Side-chain changes in a minibinder designed against Neisseria meningitidis PstB

Target sequence: MSGINIKLNSGDSLLIRGPSGCGKTSLLRVLAGLWPFGSNGKVSRPPHQDILFLPQRPYTAQGSLRDAVCYPDIDKQHPELIEAMNTCRLGYLVDKLDKTDDWQHKLSPGELQRVAFVRALLSKPKIVLLDEATAALDEPAEAALYRALKQKLPDSIIISIGHRSTLNAFHNMRLDVGNVACG

Starting binder sequence: GEEERKKANEKFMKLIDKFMEKHLKELTAKMGFSDAAHFIELYSVFSRAFEKGLEISKEKMFKLWRNMLSPENYEEAKRKFLEHEEEEKNQ

Backbone model:
């Protein structure tokens, strides 16, 4: 699988599938063409183009729930904050937005994953990288979040690592990595 | 004031940029994928905070690293950064 060359344009969505660990190596190779490794291998400050990484266990900042949801740099007075929370089915937490708590540990794994999707809907990054970002959610919830992502970010490049066959419906390109070439 | 903060932010961001230029590849190679992805994302987070004029600091960076990286990877990144910081003072 050496020499994987994938050209991604605005609006493309790529699903990387393969044995555990293999998709992550392929994701790093895709990232090498984007940032921070540059075309000559030289690390540089991120380009103007926004990249957002949605990991399997998202981090939330200490402070209020608003601080946690709007981490790291989303406007805490963003006019669409409540709408985005409702879209990601966190509407039941809206009345707690200004409460201070240990939200990183109070929110369930699935709630943390939904928070990361709220961030994506608000920040509207050019590139969204999802590493098993819905693994704590059932398939209907996963579908709802991916549908919202595609609808709200139609021009974004979406790159996902995931194993569920239901993800196929939300990606127009696929990369199946073999079980031999990955470390 | 605000002007002093902007100057401090500029100095710190340049220090981060040099650190990442010298050490990002080596550090991420040792971290495992999940921590490497978090570490790379955090560089983007600090770059965006800097571009928006938000306060950035070593204390905030180490807190984020501690929260996002395994203890072993956090301690190594912190150690490397402190060494880098000391070397830059002596140049």
């Amino acid at each position: 699988m050496s020499g994987i060359n994938i050209k991604l344009n605005s609006g493309d969505s790529l699903l990387i599938r393969g044995p555990s660990g293999c998709g992550k190596t392929s994701l790093l190779r895709v990232l090498a063409g984007l940032w921070p490794f540059g075309s000559n291998g030289k690390v540089s400050r991120p380009p103007h183009q926004d990249i957002l990484f949605l990991p399997q266990r998202p981090y939330t900042a200490q402070g209020s729930l608003r601080d946690a949801v709007c981490y790291p740099d989303i406007d805490k007075q963003h006019p669409e904050l409540i709408e985005a929370m409702n879209t990601c089915r966190l509407g039941y937490l809206v009345d707690k937005l200004d409460k201070t708590d240990d939200w990183q540990h109070k929110l369930s794994p699935g709630e943390l994953q939904r928070v990361a999707f709220v961030r994506a809907l608000l920040s509207k990054p050019k590139i969204v990288l999802l590493d098993e970002a819905t693994a704590a959610l059932d398939e209907p919830a996963e579908a709802a979040l991916y549908r919202a992502l595609k609808q709200k970010l139609p021009d974004s490049i979406i790159i996902s690592i995931g194993h569920r066959s239901t993800l196929n419906a939300f990606h127009n390109m696929r990369l199946d990595v073999g079980n031999v070439a990955c470390g | 004031g605000e002007e002093e903060r902007k100057k401090a932010n500029e100095k710190f961001m340049k220090l981060i940029d040099k650190f990442m230029e010298k050490h990002l590849k080596e550090l991420t190679a040792k971290m495992g994928f999940s921590d490497a992805a978090h570490f790379i994302e955090l560089y983007s987070v600090f770059s965006r905070a800097f571009e928006k004029g938000l306060e950035i600091s070593k204390e905030k960076m180490f807190k984020l690293w501690r929260n996002m990286l395994s203890p072993e990877n956090y301690e190594e990144a912190k150690r490397k950064f402190l060494e880098h910081e000391e070397e830059e003072k002596n140049q």

The target was PstB, the ATP-binding protein of a phosphate ABC transporter. The site combined nonpolar and aromatic target residues (Leu27, Trp35, Phe53, Tyr59, Tyr71) with charged ones (Arg45, Asp73). The 91-residue binder met it mainly through helix 2, with further contacts from helices 1 and 3. All structures and binding changes described here were computed predictions, not observations. Each candidate was made from, and compared with, the best design so far, called the baseline.

The first candidate had glutamate in place of Asp17, which formed a salt bridge with target Arg45, and arginine in place of Tyr43, which lay against target Trp35, Arg45 and Pro46. It ranked worse and could not be placed reliably on the target. A new positive charge beside target Arg45 may have been unfavorable, although the two changes were not separated.

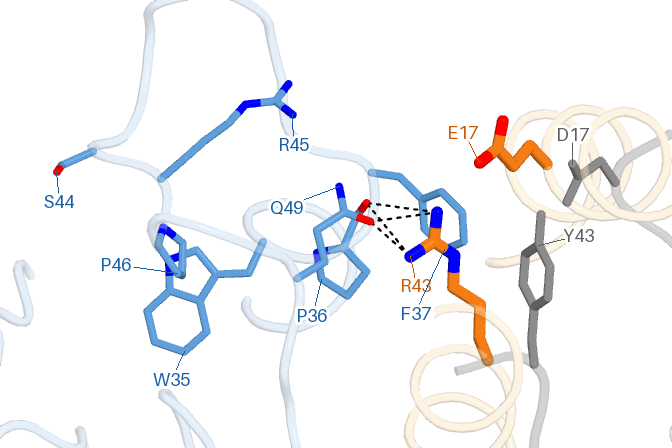
Arginine in place of Tyr43 and glutamate in place of Asp17 near target Trp35, Arg45 and Pro46, with old side chains gray, new ones orange and target residues blue. In every panel, a dashed line is a polar contact in that particular model; a bond that most other predictions lack is treated as absent in the text.

Glutamate in place of Met13, which touched target Arg45, was paired with valine in place of Ala37, which touched target Phe53. The calculation disfavored the pair and gave no dependable binding geometry. A branched valine may have crowded the aromatic ring, but the loss of methionine could equally have been responsible.

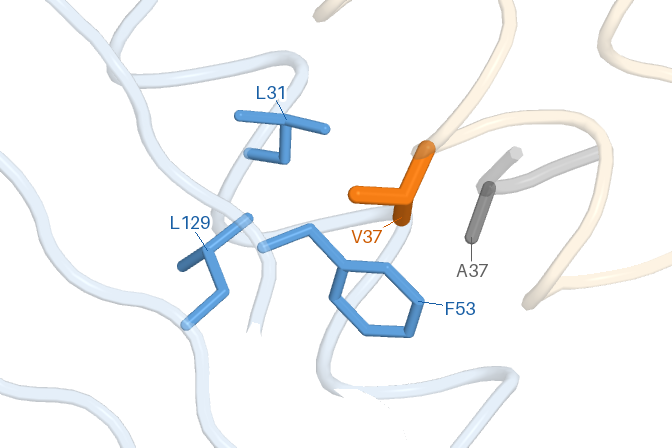
Valine in place of Ala37, with target Leu31, Phe53 and Leu129.

Serine in place of Glu41 shortened a helix 2 side chain that rested on target Phe53. This candidate was superior by the score and became the baseline. The serine formed a hydrogen bond to the backbone of target Ile51, while binder Glu51 lost its salt bridge to target Arg45. A small hydroxyl group probably suited the target strand better than a carboxylate, which is costly to remove from water.

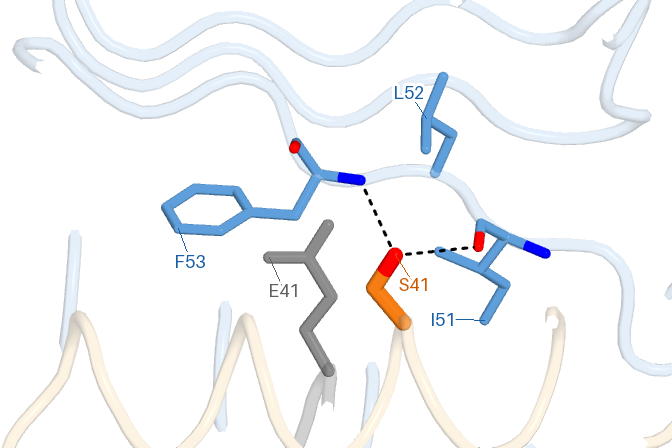
Serine in place of Glu41, beside target Ile51, Leu52 and Phe53.

Next came aspartate in place of Phe33 and lysine in place of Val45, both in helix 2. The phenylalanine had sat among target Lys24, Leu27, Leu28, Phe53, Asp131 and Ile161, and the valine against target Pro72 and Asp73. By the model, this candidate was far less likely to bind, and its position was uncertain. Putting a charge into a largely nonpolar pocket was a plausible cause, though the lysine may have contributed.

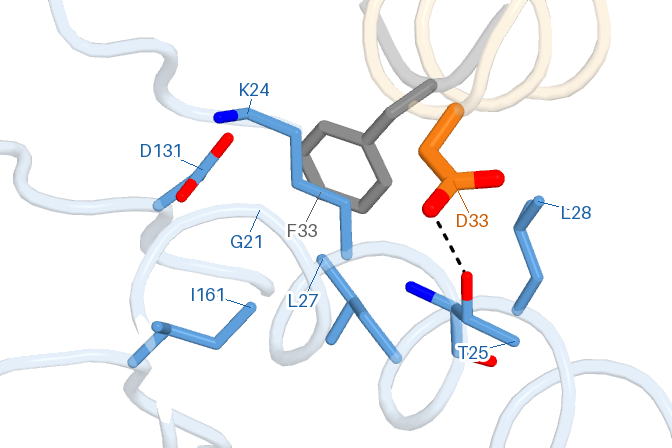
Aspartate in place of Phe33, among target Lys24, Leu27, Leu28, Asp131 and Ile161.

Asparagine was tried in place of Ser44, a helix 2 residue that contacted target Asp50 and hydrogen-bonded to the backbone of target Ile51. The candidate ranked worse, and no trustworthy arrangement of the complex emerged. The larger amide probably could not reproduce the close approach of serine to the strand.

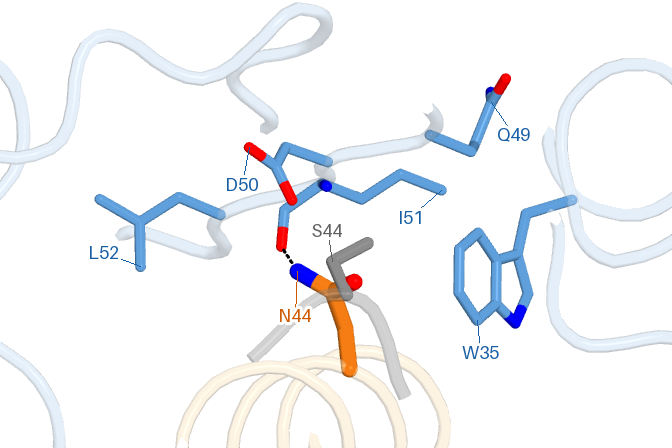
Asparagine in place of Ser44, with target Gln49, Asp50 and Ile51.

Methionine in place of Lys52 removed a charge from a helix 2 position that only grazed target Asp73. The result was far inferior by the score, with no reliable placement. Positive charge near the aspartate may have mattered, but so marginal a contact did not explain the size of the loss.

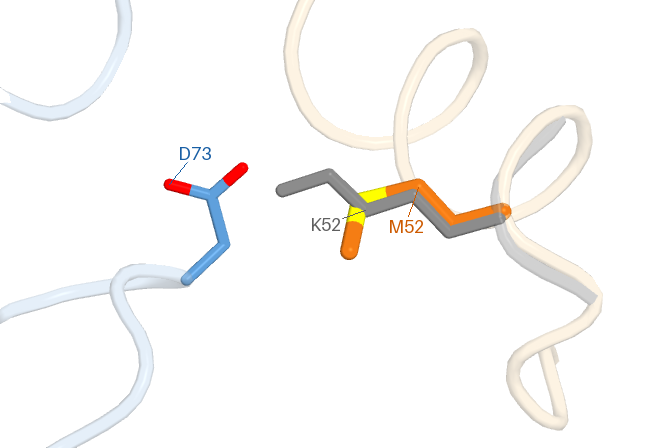
Methionine in place of Lys52, overlaid on the baseline pose near target Asp73.

In helix 3, aspartate was put in place of Asn67, which lay against target Tyr59 and hydrogen-bonded to target Tyr71. The calculation favored this change, and it was carried forward. The contacts stayed the same and so did not account for the gain, although a carboxylate may accept a stronger hydrogen bond from tyrosine than an amide does.

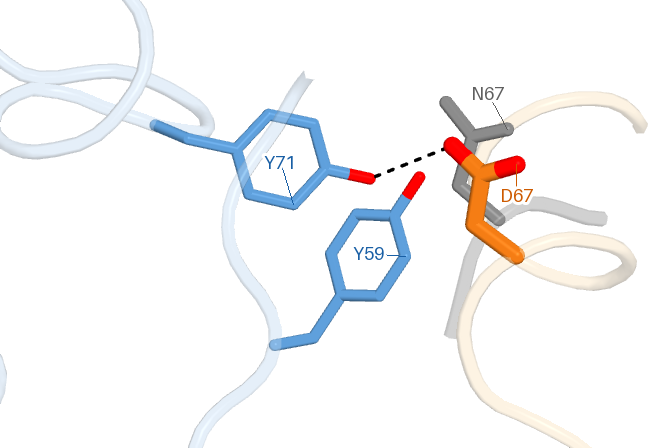
Aspartate in place of Asn67, beside target Tyr59 and Tyr71.

Another candidate combined methionine in place of Leu24, which touched target Trp35 and Phe37 from helix 1, with serine in place of Phe33, which occupied the pocket around target Leu27, Phe53 and Ile161. It ranked far worse. The binder shifted on the target, the methionine found no lasting contact, and the serine reached only target Lys24. Loss of the aromatic ring was a likely cause, although it was again not isolated.

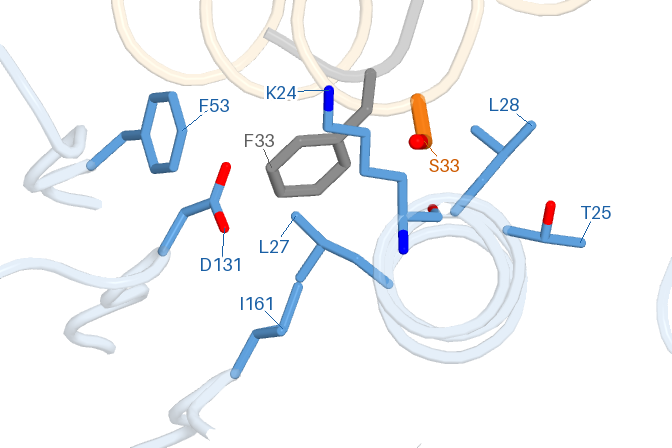
Serine in place of Phe33, with target Lys24, Leu27, Phe53 and Ile161.

Tryptophan in place of Glu21 enlarged a helix 1 residue that skimmed target Phe37, Gly38, Gly41, Lys42 and Val43. The ranking was essentially unchanged, and the baseline was kept. The indole settled against target Phe37, Gly38, Asn40 and Gly41, suggesting that added contact with this glycine-rich stretch was worth little.

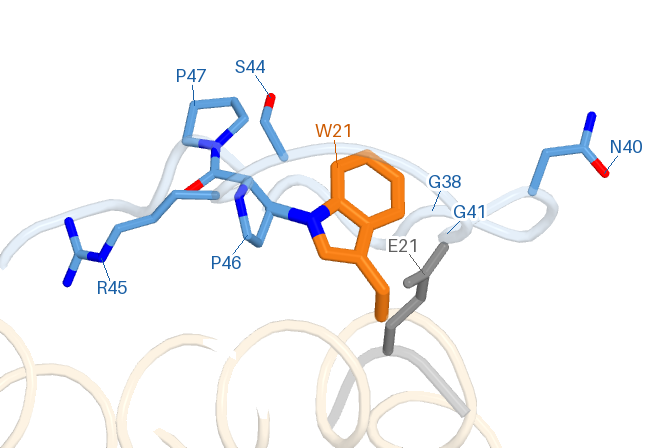
Tryptophan in place of Glu21, near target Gly38, Asn40 and Gly41.

Tyrosine was then put in place of Asp67, which contacted target Tyr59 and hydrogen-bonded to target Tyr71. The calculation strongly disfavored it. The new ring touched both target tyrosines, but the hydrogen bond was gone. Aromatic contact apparently could not substitute for a well-placed acceptor.

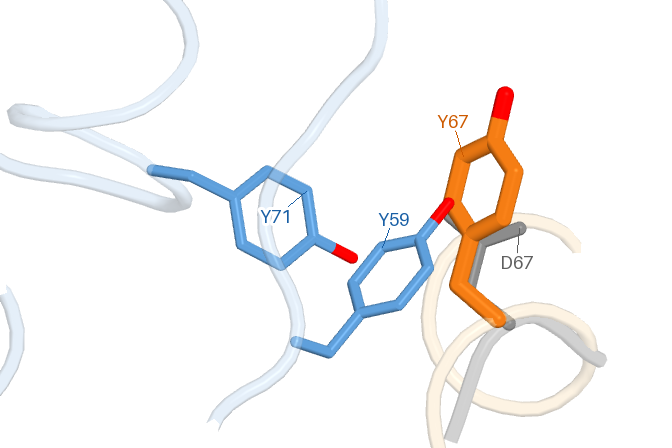
Tyrosine in place of Asp67, with target Tyr59 and Tyr71.

Glycine in place of Leu24 was tested with lysine in place of Ser47. The leucine had rested on target Trp35 and Phe37, and the serine, in helix 2, on target Arg45. This candidate was more likely to bind, by the model, and both changes entered the baseline. The glycine only brushed target Trp35, and the lysine had no consistent partner. Binder Tyr43 also lost its packing against target Trp35, as did binder Ser44 against target Ile51. These reduced contacts did not explain the improvement.

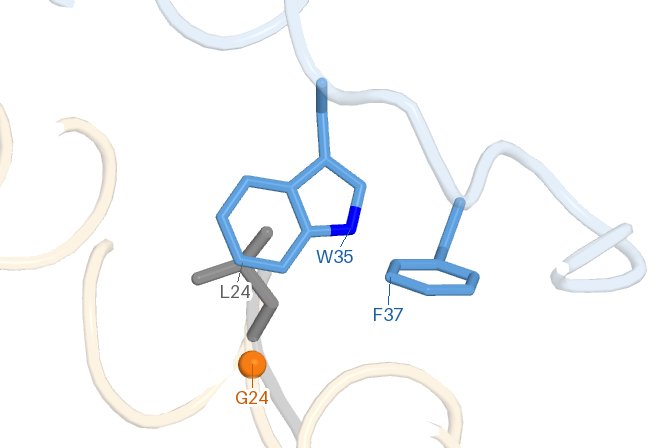
Glycine in place of Leu24, near target Trp35 and Phe37.

Glutamate in place of Asp67 lengthened the acidic side chain that now touched both target Tyr59 and Tyr71 and hydrogen-bonded to the latter. The two designs were comparable by the score, so aspartate stayed. Glutamate made the same contacts, which suggested that the carboxylate mattered more than its exact reach.

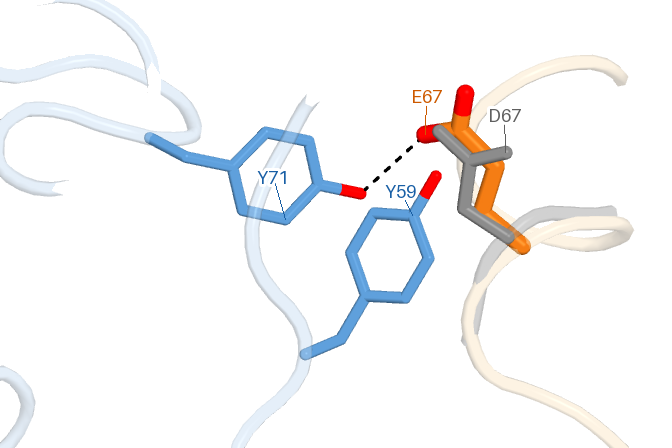
Glutamate in place of Asp67, beside target Tyr59 and Tyr71.

In the loop after helix 3, leucine was put in place of Met68, which contacted target Tyr71. The candidate ranked better and became the baseline. Leucine lay against target Tyr59 as well as Tyr71, and its branched, less flexible side chain may have fitted the two rings more snugly.

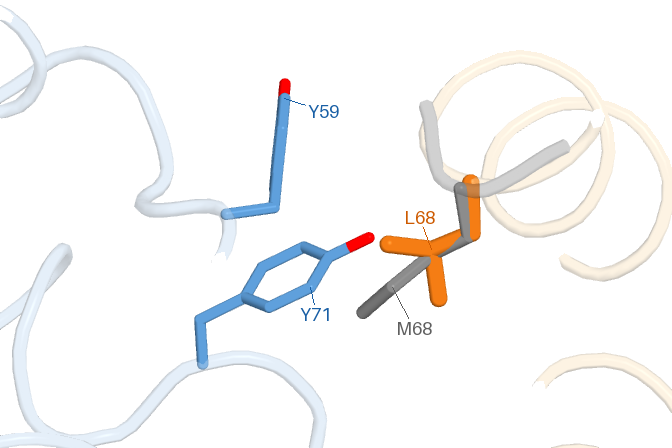
Leucine in place of Met68, with target Tyr59 and Tyr71.

Arginine in place of Ile40 was combined with lysine in place of Leu64. The isoleucine had touched target Leu31 and Trp35 from helix 2, and the leucine target Tyr71 from helix 3. The model made binding far less likely and could not position the binder with confidence. Each change brought a charge to a hydrophobic contact, and either or both could have caused the loss.

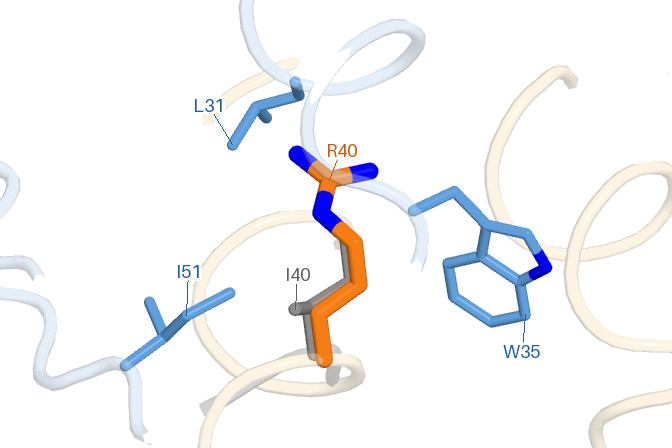
Arginine in place of Ile40, overlaid on the baseline pose near target Leu31, Trp35 and Ile51.

Two helix 1 changes followed: glutamate in place of Lys7, which had no persistent target contact, and methionine in place of Thr28, which just reached target Trp35. The pair was superior by the score and was retained. Methionine lay against target Leu31 and Trp35, while the glutamate made no stable contact. Binder Phe33 lost contact with target Lys24 and Leu28, and binder Ile40 with target Leu31. The new nonpolar packing was a plausible source of the gain, but an effect of the charge reversal could not be excluded.

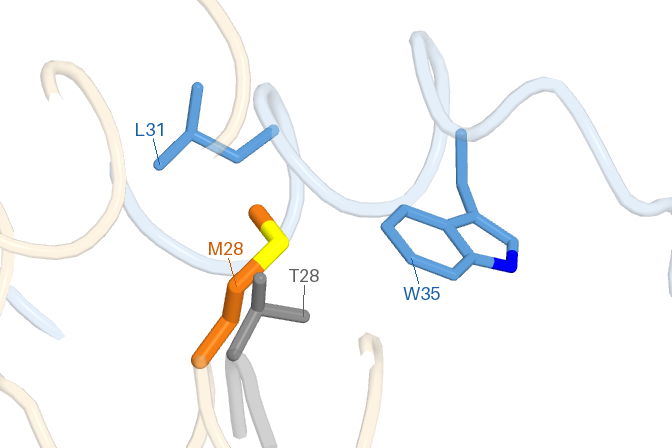
Methionine in place of Thr28, beside target Leu31 and Trp35.

Tyrosine was tried in place of Ile40, which at this stage touched target Trp35 and Ile51. It ranked worse, despite contacting target Leu31, Trp35, Pro36 and Ile51 and hydrogen-bonding to the backbone of target Leu34. Binder Phe33 regained target Lys24 and Leu28 but lost target Leu31 and Ile161, and binder Met20 lost target Phe37. The larger, more polar side chain may have disturbed neighboring packing.

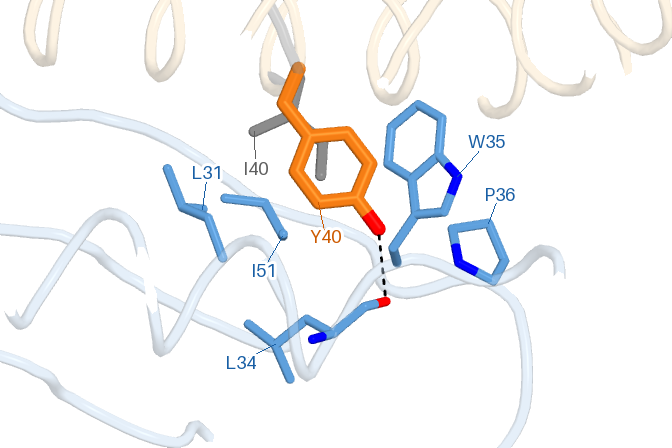
Tyrosine in place of Ile40, among target Leu31, Leu34, Trp35, Pro36 and Ile51.

The best design overall differed from the start by carrying Glu7, Gly24, Met28, Ser41, Lys47, Asp67 and Leu68. It ranked far better than the starting binder, and its interface was predicted with confidence.

Final binder sequence: GEEERKEANEKFMKLIDKFMEKHGKELMAKMGFSDAAHFISLYSVFKRAFEKGLEISKEKMFKLWRDLLSPENYEEAKRKFLEHEEEEKNQ

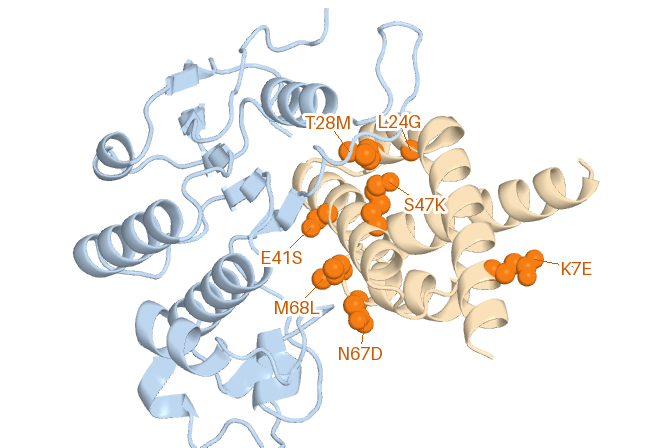
The whole final complex, with the target pale blue, the binder pale orange and side chains that differ from the start as orange spheres.

Taken together, the predictions favored a hydrophobic center, with binder Phe33 in the pocket formed by target Leu27, Leu31, Phe53, Leu129 and Ile161, and binder Ile40 and Met28 against target Trp35. The evidence for Phe33 and Met28 came only from paired changes. Alongside this center, the model preferred small hydroxyl side chains at binder positions 41 and 44, both hydrogen-bonded to the target backbone around Ile51. At target Tyr59 and Tyr71, it favored a carboxylate at binder position 67 and leucine at 68, with binder Leu64 close by. Salt bridges from binder Asp17 to target Arg45, and from binder Arg48 to target Asp50 and Asp73, completed the modelled interface.

The predictions disfavored candidates that put small polar residues at binder position 33, charges at 40 and 64 together, asparagine at 44 or tyrosine at 40 or 67. They also favored keeping binder Lys52 over methionine, despite its slight contact. Large aromatic additions brought no predicted gain, even where they touched more of the target.